# Substitutions in an antibody Fv designed against RelE

The target is the bacterial mRNA interferase RelE: MHGLAFLPEALAEWNALDKGVRSQFRKALEKRLKSPVVESARLRGDLRECFKIKLQSSGHRLVYTIENDQLVVIVVAIGKRDNLAVYKASTKRLS

The starting Fv, numbered sequentially along its heavy (H:) and light (L:) chains, is: VH: QVQLVQSGAEVKKPGASVKVSCKAFGYDFTDYGMHWVRQAPGQGLEWVGWIKPKDGETNYAQKFQGRVTMTRDTSISTAYMELSRLRSDDTAVYYCARSISLNPLLDIWGQGTMVTVSS VL: DIQMTQSPSSVSASVGDRVTIACRASESVVPQVNWYQQRPGKAPQLLIYAAKFLQSGVPSRFSGSGSGTDFTLTINSLQPEDFATYYCQQDRRPPLTFGGGTKLEIK

The predicted pose of the binder on its target:
Amino acid sequence: MHGLAFLPEALAEWNALDKGVRSQFRKALEKRLKSPVVESARLRGDLRECFKIKLQSSGHRLVYTIENDQLVVIVVAIGKRDNLAVYKASTKRLS
Amino acid sequence: QVQLVQSGAEVKKPGASVKVSCKAFGYDFTDYGMHWVRQAPGQGLEWVGWIKPKDGETNYAQKFQGRVTMTRDTSISTAYMELSRLRSDDTAVYYCARSISLNPLLDIWGQGTMVTVSS
Amino acid sequence: DIQMTQSPSSVSASVGDRVTIACRASESVVPQVNWYQQRPGKAPQLLIYAAKFLQSGVPSRFSGSGSGTDFTLTINSLQPEDFATYYCQQDRRPPLTFGGGTKLEIK
Repeated sequence: MHGLAFLPEALAEWNALDKGVRSQFRKALEKRLKSPVVESARLRGDLRECFKIKLQSSGHRLVYTIENDQLVVIVVAIGKRDNLAVYKASTKRLS
Repeated sequence: QVQLVQSGAEVKKPGASVKVSCKAFGYDFTDYGMHWVRQAPGQGLEWVGWIKPKDGETNYAQKFQGRVTMTRDTSISTAYMELSRLRSDDTAVYYCARSISLNPLLDIWGQGTMVTVSS
Repeated sequence: DIQMTQSPSSVSASVGDRVTIACRASESVVPQVNWYQQRPGKAPQLLIYAAKFLQSGVPSRFSGSGSGTDFTLTINSLQPEDFATYYCQQDRRPPLTFGGGTKLEIK
């Protein structure tokens, strides 16, 4: 099972989530840490080494990458789907 | 403001029990884990165990198995650690510390509770 | 249990110095190492998590590195407030274990 870490900005976003949204992401992350490469969730372009988790009920998204050498999932950004904001933030934080 | 506030210092005799409380402020108590860590005078940090406030699940270091009980009261956002059959080498400051539930990094600590065990 | 061996146990240094503190795990902890600062009479405070990420509010003179079994904390240009005891800690699996600490003293 992979370890889990957060970029500093993503940790702040996690701590600011509404309780219900955080609980849903916690459950989803527990599942992903067992097998984090999910091709259907892979992002494209500059973020092709990243994956997403979407919460359909709230419209929130979480972007993560994997440090394969270190067997660690790194949460890059969390946010509500709004004009690609979470993906733009992810590109900036990874550049 | 996120903080953890612990109960006051205790003086106990060998063979007694102590129950330390840790009240959480400023965050959703059931969304984070709660750890207990102790520090004997002049010594390093020693993990005692962990409780998951949402369902009461616990995990204790083997050294304390059978002597420690961790509980919580979610209605008042308070965690408890009870240590029984106290010995003089249980003299320490006992800290509670919050973790993110998927990653036990200890990002917020209580002020500590001094427990002195002497005859 | 995963043993965390921390060195040195103490170091004397002057304001402005660079200090490096080492931490070795008895088995791979795949950068799940945290660093804490404890000032005299105070609770520990999280400095660095996952070997290299600074906690919010931690000055950039602190840095961490390492993977597998070998980890380091570096403090560039020591300040008066940095004289404290530093602990590494693995969070790969229970029981959580800490290094023995490194006391950083004014020379």

Every structure and binding effect described here is a computational prediction, not a measurement.

## H:Asp31→Gln and L:Arg92→Lys

Making H:Asp31→Gln and L:Arg92→Lys is expected to weaken binding relative to the start. H:Asp31, in CDR-H1, forms a salt bridge with Arg22 (unprefixed residues are the target's), while L:Arg92, in CDR-L3, hydrogen-bonds to the Met1 backbone. Glutamine gives up the charge and lysine has fewer hydrogen-bond donors. Either could matter, but the variant cannot be placed reliably on RelE.

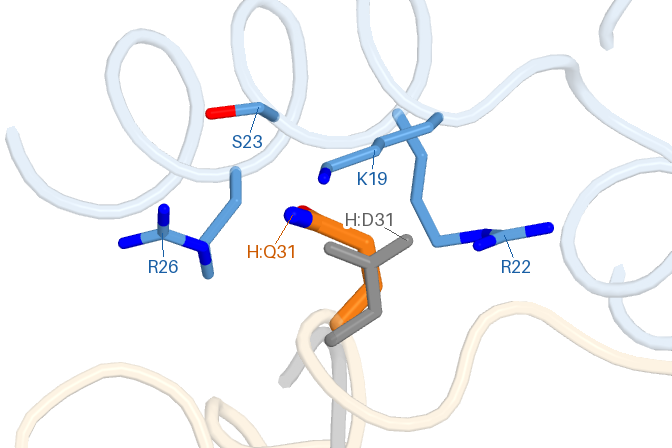
H:Asp31→Gln beside Lys19, Arg22, Ser23 and Arg26, with the old side chain gray, the new one orange and target residues blue. Each close-up shows one of several predicted models, with close polar atoms joined by dashes; the text counts only contacts that most of the models share.

## H:Lys54→Asp and L:Val30→His

Predicted binding after H:Lys54→Asp and L:Val30→His is better than that of the start. In CDR-H2, a lysine uncomfortably close to the positive Arg26 becomes its salt-bridge partner. In CDR-L1, histidine trades valine's contacts with Gln70 and Leu71 for a light brush against Glu67 and Val72. The charge reversal is the likelier benefit, though contacts shift elsewhere too. Both substitutions carry forward.

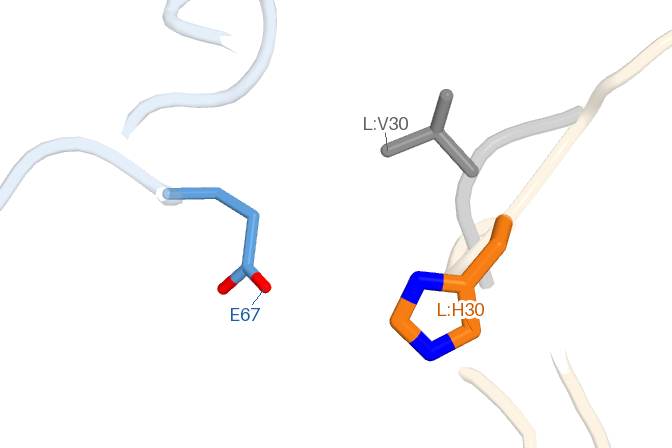
L:Val30→His near Glu67, with the old binder laid onto the new pose.

## H:Arg98→Leu and H:Ile100→Leu

With H:Arg98→Leu and H:Ile100→Leu, both in CDR-H3, predicted affinity sinks far below the best design so far. H:Ile100 rests against Leu11, whereas H:Arg98 has no consistent target contact and may support the loop itself. No trustworthy pose emerges to show which substitution does the damage.

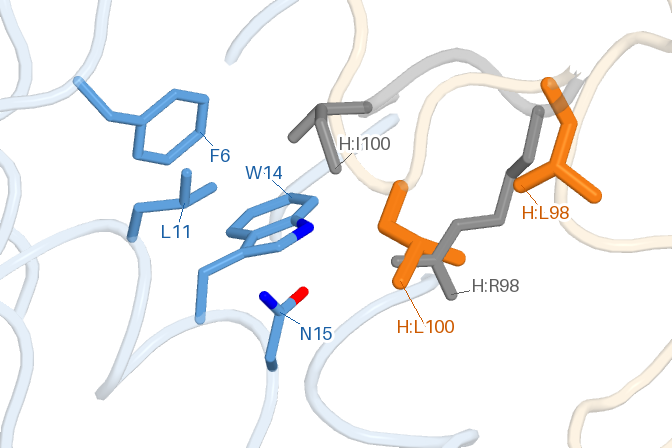
H:Ile100→Leu and H:Arg98→Leu, shown with Phe6, Leu11, Trp14 and Asn15.

## H:Asp28→Trp and H:Leu102→Arg

H:Asp28→Trp plus H:Leu102→Arg: modelled binding deteriorates sharply. H:Asp28 in CDR-H1 pairs with Arg22, and H:Leu102 in CDR-H3 nestles among Leu4, Leu29, Glu30 and Leu33. The new arrangement is uncertain, but tryptophan cannot keep the salt bridge, and burying arginine's charge among leucines is probably costly.

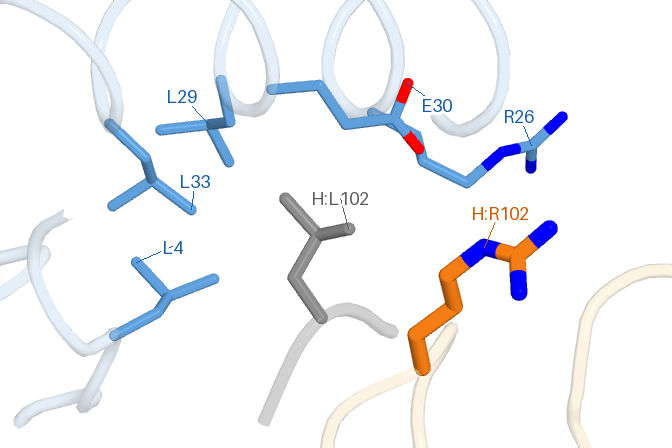
H:Leu102→Arg among Leu4, Arg26, Leu29, Glu30 and Leu33.

## H:Ser101→Glu and L:Pro31→Met

Together, H:Ser101→Glu and L:Pro31→Met are expected to improve binding. The CDR-H3 serine touches Trp14, while glutamate lies along Arg26 and forms a salt bridge with it. In CDR-L1, methionine keeps proline's contact with Val72 and also reaches Gln70. Elsewhere, L:Tyr49 regains a hydrogen bond to the Phe6 backbone. The longer reach of either side chain could help, and both carry forward.

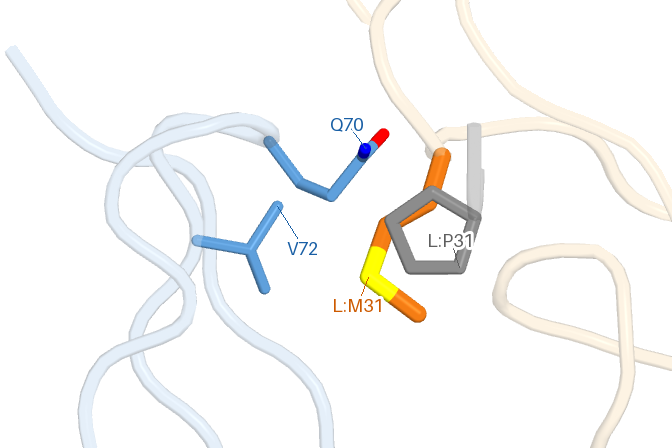
L:Pro31→Met beside Gln70 and Val72.

## H:Asp28→Arg and H:Leu102→Ile

Computed binding after H:Asp28→Arg and H:Leu102→Ile is worse than that of the best design so far. Isoleucine touches the same residues as leucine: Leu4, Arg26, Leu29 and Glu30. Arginine loses the Arg22 salt bridge and puts a positive charge beside Lys19, so repulsion is the more apparent explanation.

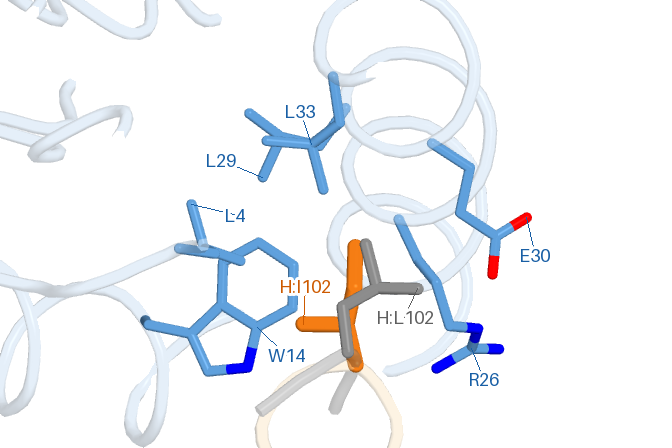
H:Leu102→Ile among Leu4, Trp14, Arg26, Leu29, Glu30 and Leu33.

## H:Ile100→Gln and L:Tyr49→Phe

The variant with H:Ile100→Gln and L:Tyr49→Phe falls far below the best design so far in predicted affinity. Both original residues contact Leu11, and the framework tyrosine also hydrogen-bonds to the Phe6 backbone. Without a dependable pose, only chemistry offers reasons: glutamine brings polarity to a greasy patch, and phenylalanine lacks the hydroxyl for that bond.

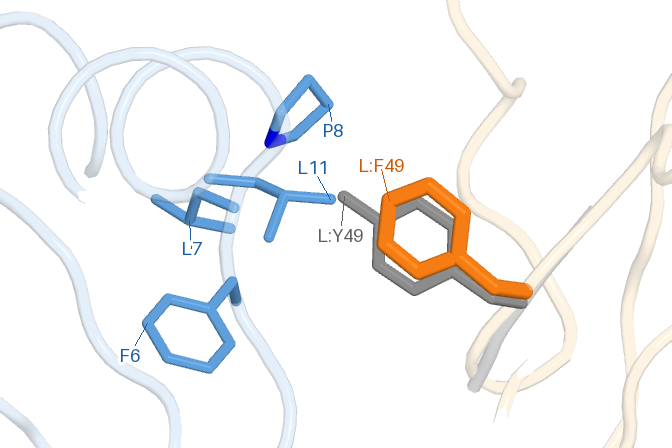
L:Tyr49→Phe beside Phe6, Leu7, Pro8 and Leu11.

## H:Asp31→Trp and H:Asn103→Tyr

H:Asp31→Trp plus H:Asn103→Tyr: predicted binding declines. Tryptophan spreads over Asp18, Lys19 and Arg22, but Arg22 loses its salt bridges to both H:Asp31 and H:Asp28. In CDR-H3, tyrosine replaces asparagine's hydrogen bond to the Leu4 backbone with packing along Leu4, Ala5 and Phe6. The added aromatic surface apparently does not repay the disruption.

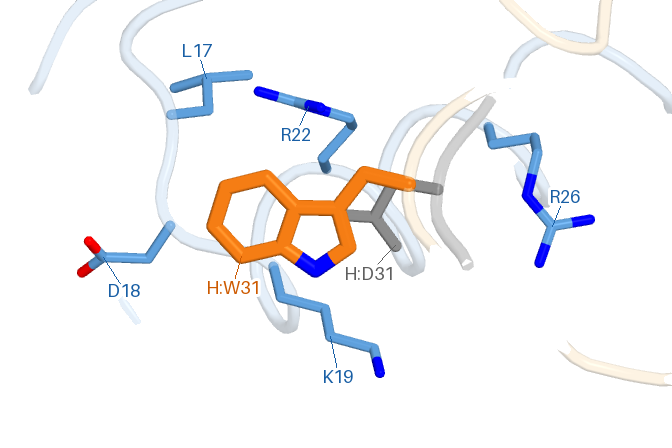
H:Asp31→Trp near Leu17, Asp18, Lys19, Arg22 and Arg26.

## H:Tyr32→Leu and L:Leu54→Lys

Combining H:Tyr32→Leu with L:Leu54→Lys is expected to weaken binding greatly. H:Tyr32 in CDR-H1 hydrogen-bonds to Asn15 and leans on Arg22, while L:Leu54 in CDR-L2 only grazes Pro8. Losing the tyrosine's ring and hydroxyl looks more serious, though the variant's placement is too uncertain to confirm it.

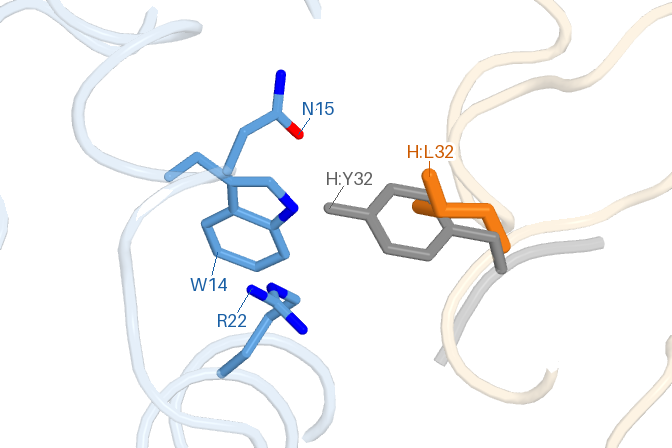
H:Tyr32→Leu beside Trp14, Asn15 and Arg22.

## L:Met31→Asn and L:Arg92→Asn

Modelled binding after L:Met31→Asn and L:Arg92→Asn is far worse than that of the best design so far. Methionine lies against Gln70 and Val72, and arginine now just skims Met1, Gly3 and Leu71. A short, polar asparagine may cover Val72 poorly, but there is no reliable structure to check.

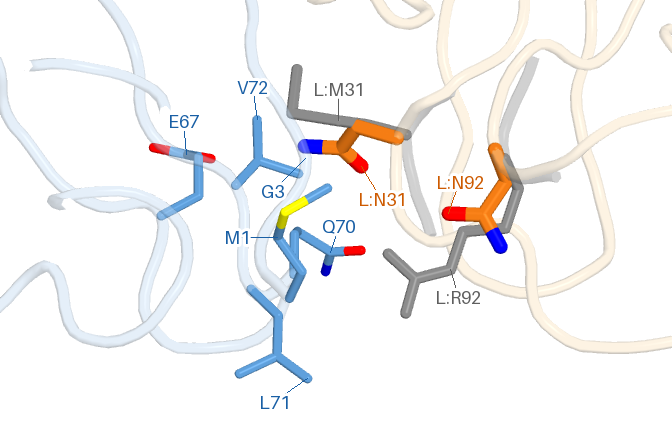
L:Met31→Asn and L:Arg92→Asn with Met1, Gly3, Glu67, Gln70, Leu71 and Val72.

## H:Glu101→Gln and L:Ala50→Trp

With H:Glu101→Gln and L:Ala50→Trp, predicted affinity drops below the best design so far. Glutamine stays on Arg26, with a hydrogen bond replacing the salt bridge. In CDR-L2, alanine hardly reaches Ala5, whereas tryptophan covers Ala5 and Val72. Meanwhile L:Met31 loses Val72 and L:His30 loses Leu71, suggesting that the large ring displaces useful neighbours.

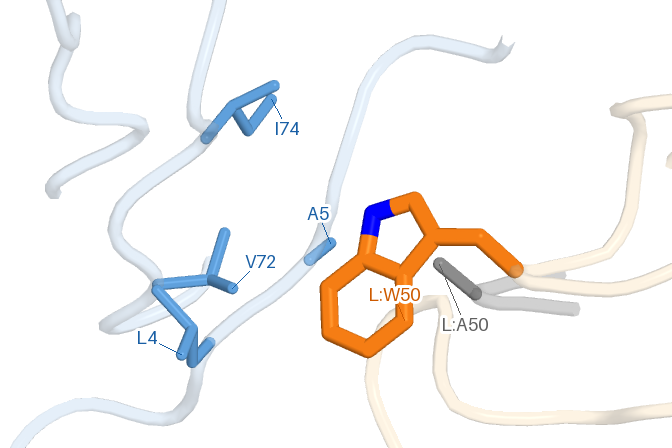
L:Ala50→Trp near Leu4, Ala5, Val72 and Ile74.

## H:Asn103→Ala and L:Gln55→Phe

H:Asn103→Ala plus L:Gln55→Phe: computed binding improves greatly over the best design so far. Alanine gives up the hydrogen bond to the Leu4 backbone and simply sits against that residue. In CDR-L2, phenylalanine makes real contact with Leu11, which glutamine scarcely reaches. Better nonpolar packing is a plausible reason, though the contributions cannot be separated. Both substitutions carry forward.

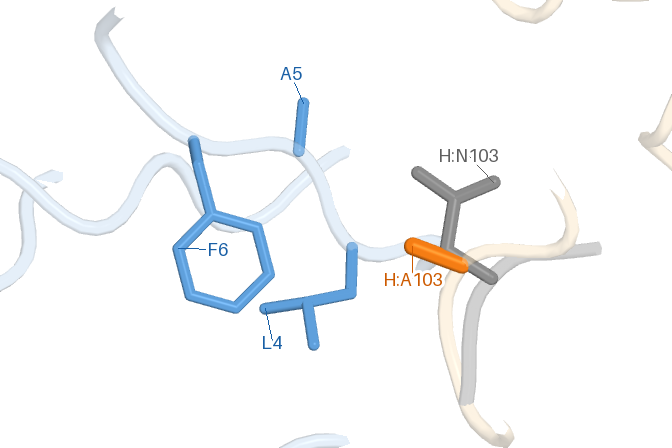
H:Asn103→Ala beside Leu4, Ala5 and Phe6.

## H:Ala103→Phe and L:Met31→Leu

Making H:Ala103→Phe and L:Met31→Leu is expected to weaken binding. Phenylalanine extends alanine's Leu4 contact to Ala5 and Phe6, much as tyrosine does there. Leucine touches Gln70 but abandons Val72 and Ile74, which methionine now covers. That lost hydrophobic contact, the bulk at H:103, or both may be responsible.

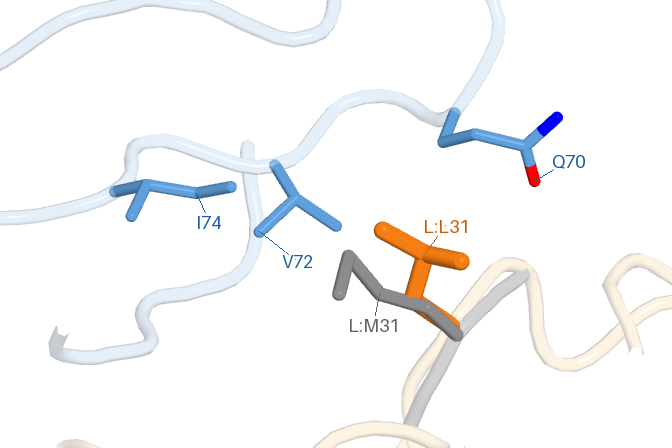
L:Met31→Leu near Gln70, Val72 and Ile74.

## H:Ile100→Ala and L:His30→Val

Predicted binding after H:Ile100→Ala and L:His30→Val is far worse than that of the best design so far. Isoleucine now fits against Phe6, Leu11 and Trp14, and alanine holds none of them. Valine loses histidine's hydrogen bond to the Gln70 backbone but touches Asn68, Leu71 and Val72. The vacated hydrophobic patch is probably the larger cost.

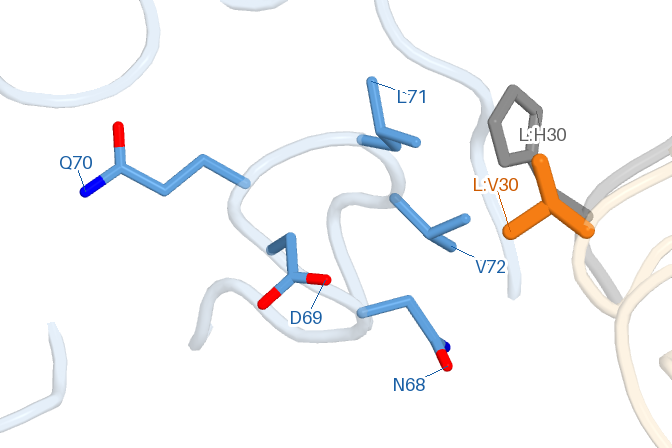
L:His30→Val alongside Asn68, Asp69, Gln70, Leu71 and Val72.

## H:Asp28→Thr and H:Glu101→Leu

With H:Asp28→Thr and H:Glu101→Leu, predicted affinity stays about level with the best design so far. Their salt bridges to Arg22 and Arg26 disappear, yet threonine still touches Lys19 and leucine still lies along Arg26. Packing may therefore be enough at these positions, perhaps because other acidic residues remain nearby. Neither substitution is kept.

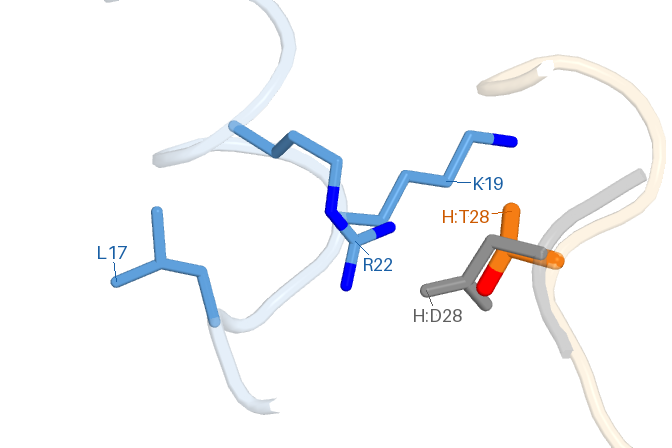
H:Asp28→Thr near Leu17, Lys19 and Arg22.

## H:Ile100→Leu and L:Tyr49→Trp

H:Ile100→Leu plus L:Tyr49→Trp: modelled binding deteriorates steeply. Leucine keeps Phe6 and Leu11 but misses Trp14. Tryptophan spreads across Phe6, Leu7, Pro8 and Leu11 at the price of tyrosine's hydrogen bond to the Phe6 backbone. Exact shape and that bond seem to matter more here than broad hydrophobic coverage.

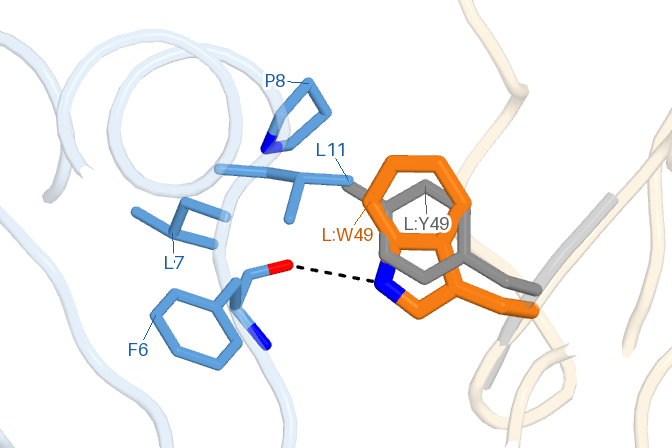
L:Tyr49→Trp beside Phe6, Leu7, Pro8 and Leu11.

## H:Glu101→Thr and L:Tyr49→Val

Together, H:Glu101→Thr and L:Tyr49→Val are expected to weaken binding severely. Threonine stays against Arg26 without the salt bridge. Valine loses both the Phe6 hydrogen bond and the Leu11 contact, merely brushing Phe6 and Pro8. Since the design with uncharged H:Leu101 holds level, the missing tyrosine is the stronger suspect.

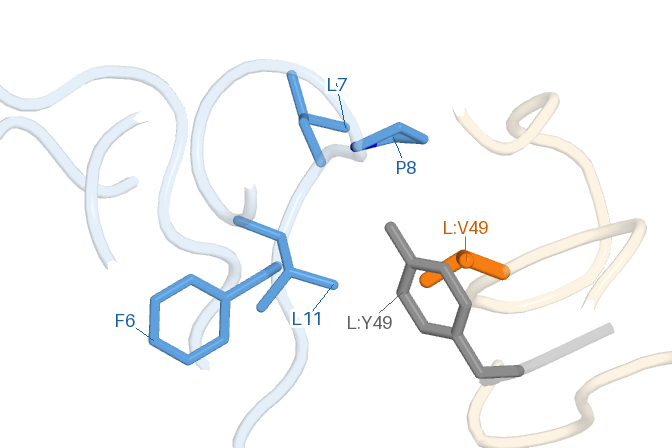
L:Tyr49→Val beside Phe6, Leu7, Pro8 and Leu11.

## L:His30→Phe and L:Leu54→Tyr

Computed binding after L:His30→Phe and L:Leu54→Tyr is roughly on par with that of the best design so far. Phenylalanine keeps histidine's packing against Gln70 and Leu71 without the backbone hydrogen bond, which suggests that bond is dispensable. Tyrosine, like leucine, only grazes Pro8. Neither substitution is kept.

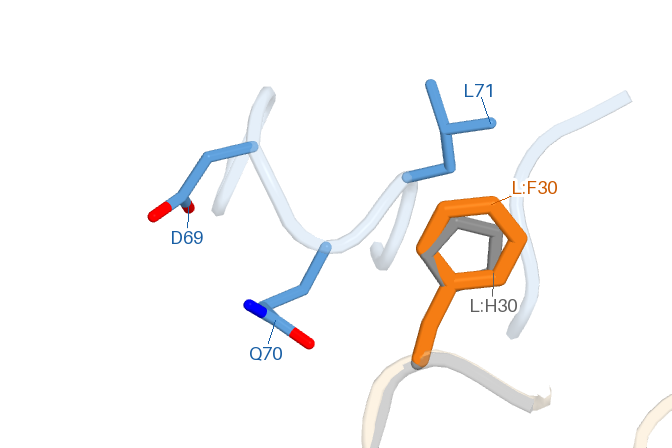
L:His30→Phe near Asp69, Gln70 and Leu71.

## The resulting Fv

The best design overall carries H:Lys54→Asp, H:Ser101→Glu, H:Asn103→Ala, L:Val30→His, L:Pro31→Met and L:Gln55→Phe. It is predicted to bind far better than the start, with a confidently modelled interface.

Its sequence is: VH: QVQLVQSGAEVKKPGASVKVSCKAFGYDFTDYGMHWVRQAPGQGLEWVGWIKPDDGETNYAQKFQGRVTMTRDTSISTAYMELSRLRSDDTAVYYCARSIELAPLLDIWGQGTMVTVSS VL: DIQMTQSPSSVSASVGDRVTIACRASESVHMQVNWYQQRPGKAPQLLIYAAKFLFSGVPSRFSGSGSGTDFTLTINSLQPEDFATYYCQQDRRPPLTFGGGTKLEIK

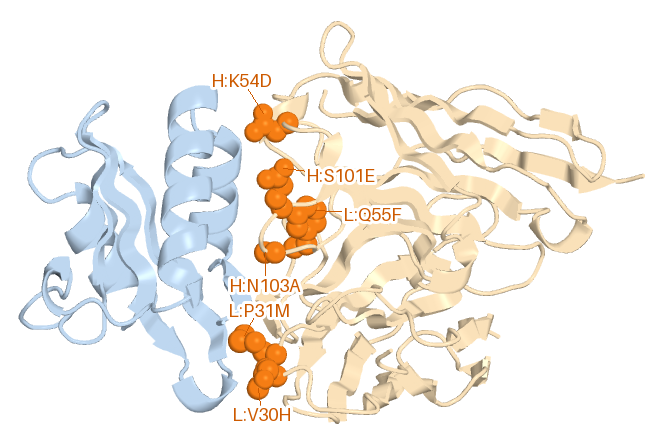
The whole final complex, with RelE pale blue, the Fv pale orange and side chains that differ from the start as orange spheres.

## What RelE wants from a binder

The predictions favor closely fitted nonpolar side chains around Phe6, Leu11 and Trp14: isoleucine at H:100, phenylalanine at L:55, and tyrosine at L:49, whose hydroxyl can reach the Phe6 backbone. They also favor leucine at H:102 against Leu4, Leu29 and Leu33, a small alanine at H:103, and flexible methionine at L:31 over Val72 and Ile74. Either histidine or phenylalanine appears to serve at L:30.

Facing the basic Lys19, Arg22 and Arg26, they favor aspartates at H:31 and H:54, with H:Tyr32 hydrogen-bonding to Asn15 and Arg22. H:28 and H:101 can be acidic but appear to accept neutral residues that preserve their packing.

Because substitutions come in pairs, each single-position preference is an inference. On that basis, avoid positive charge at H:28 and H:54, polar or charged residues in the hydrophobic patches, large aromatics at H:31, H:103 and L:50, and even conservative replacements of H:Ile100 or L:Tyr49.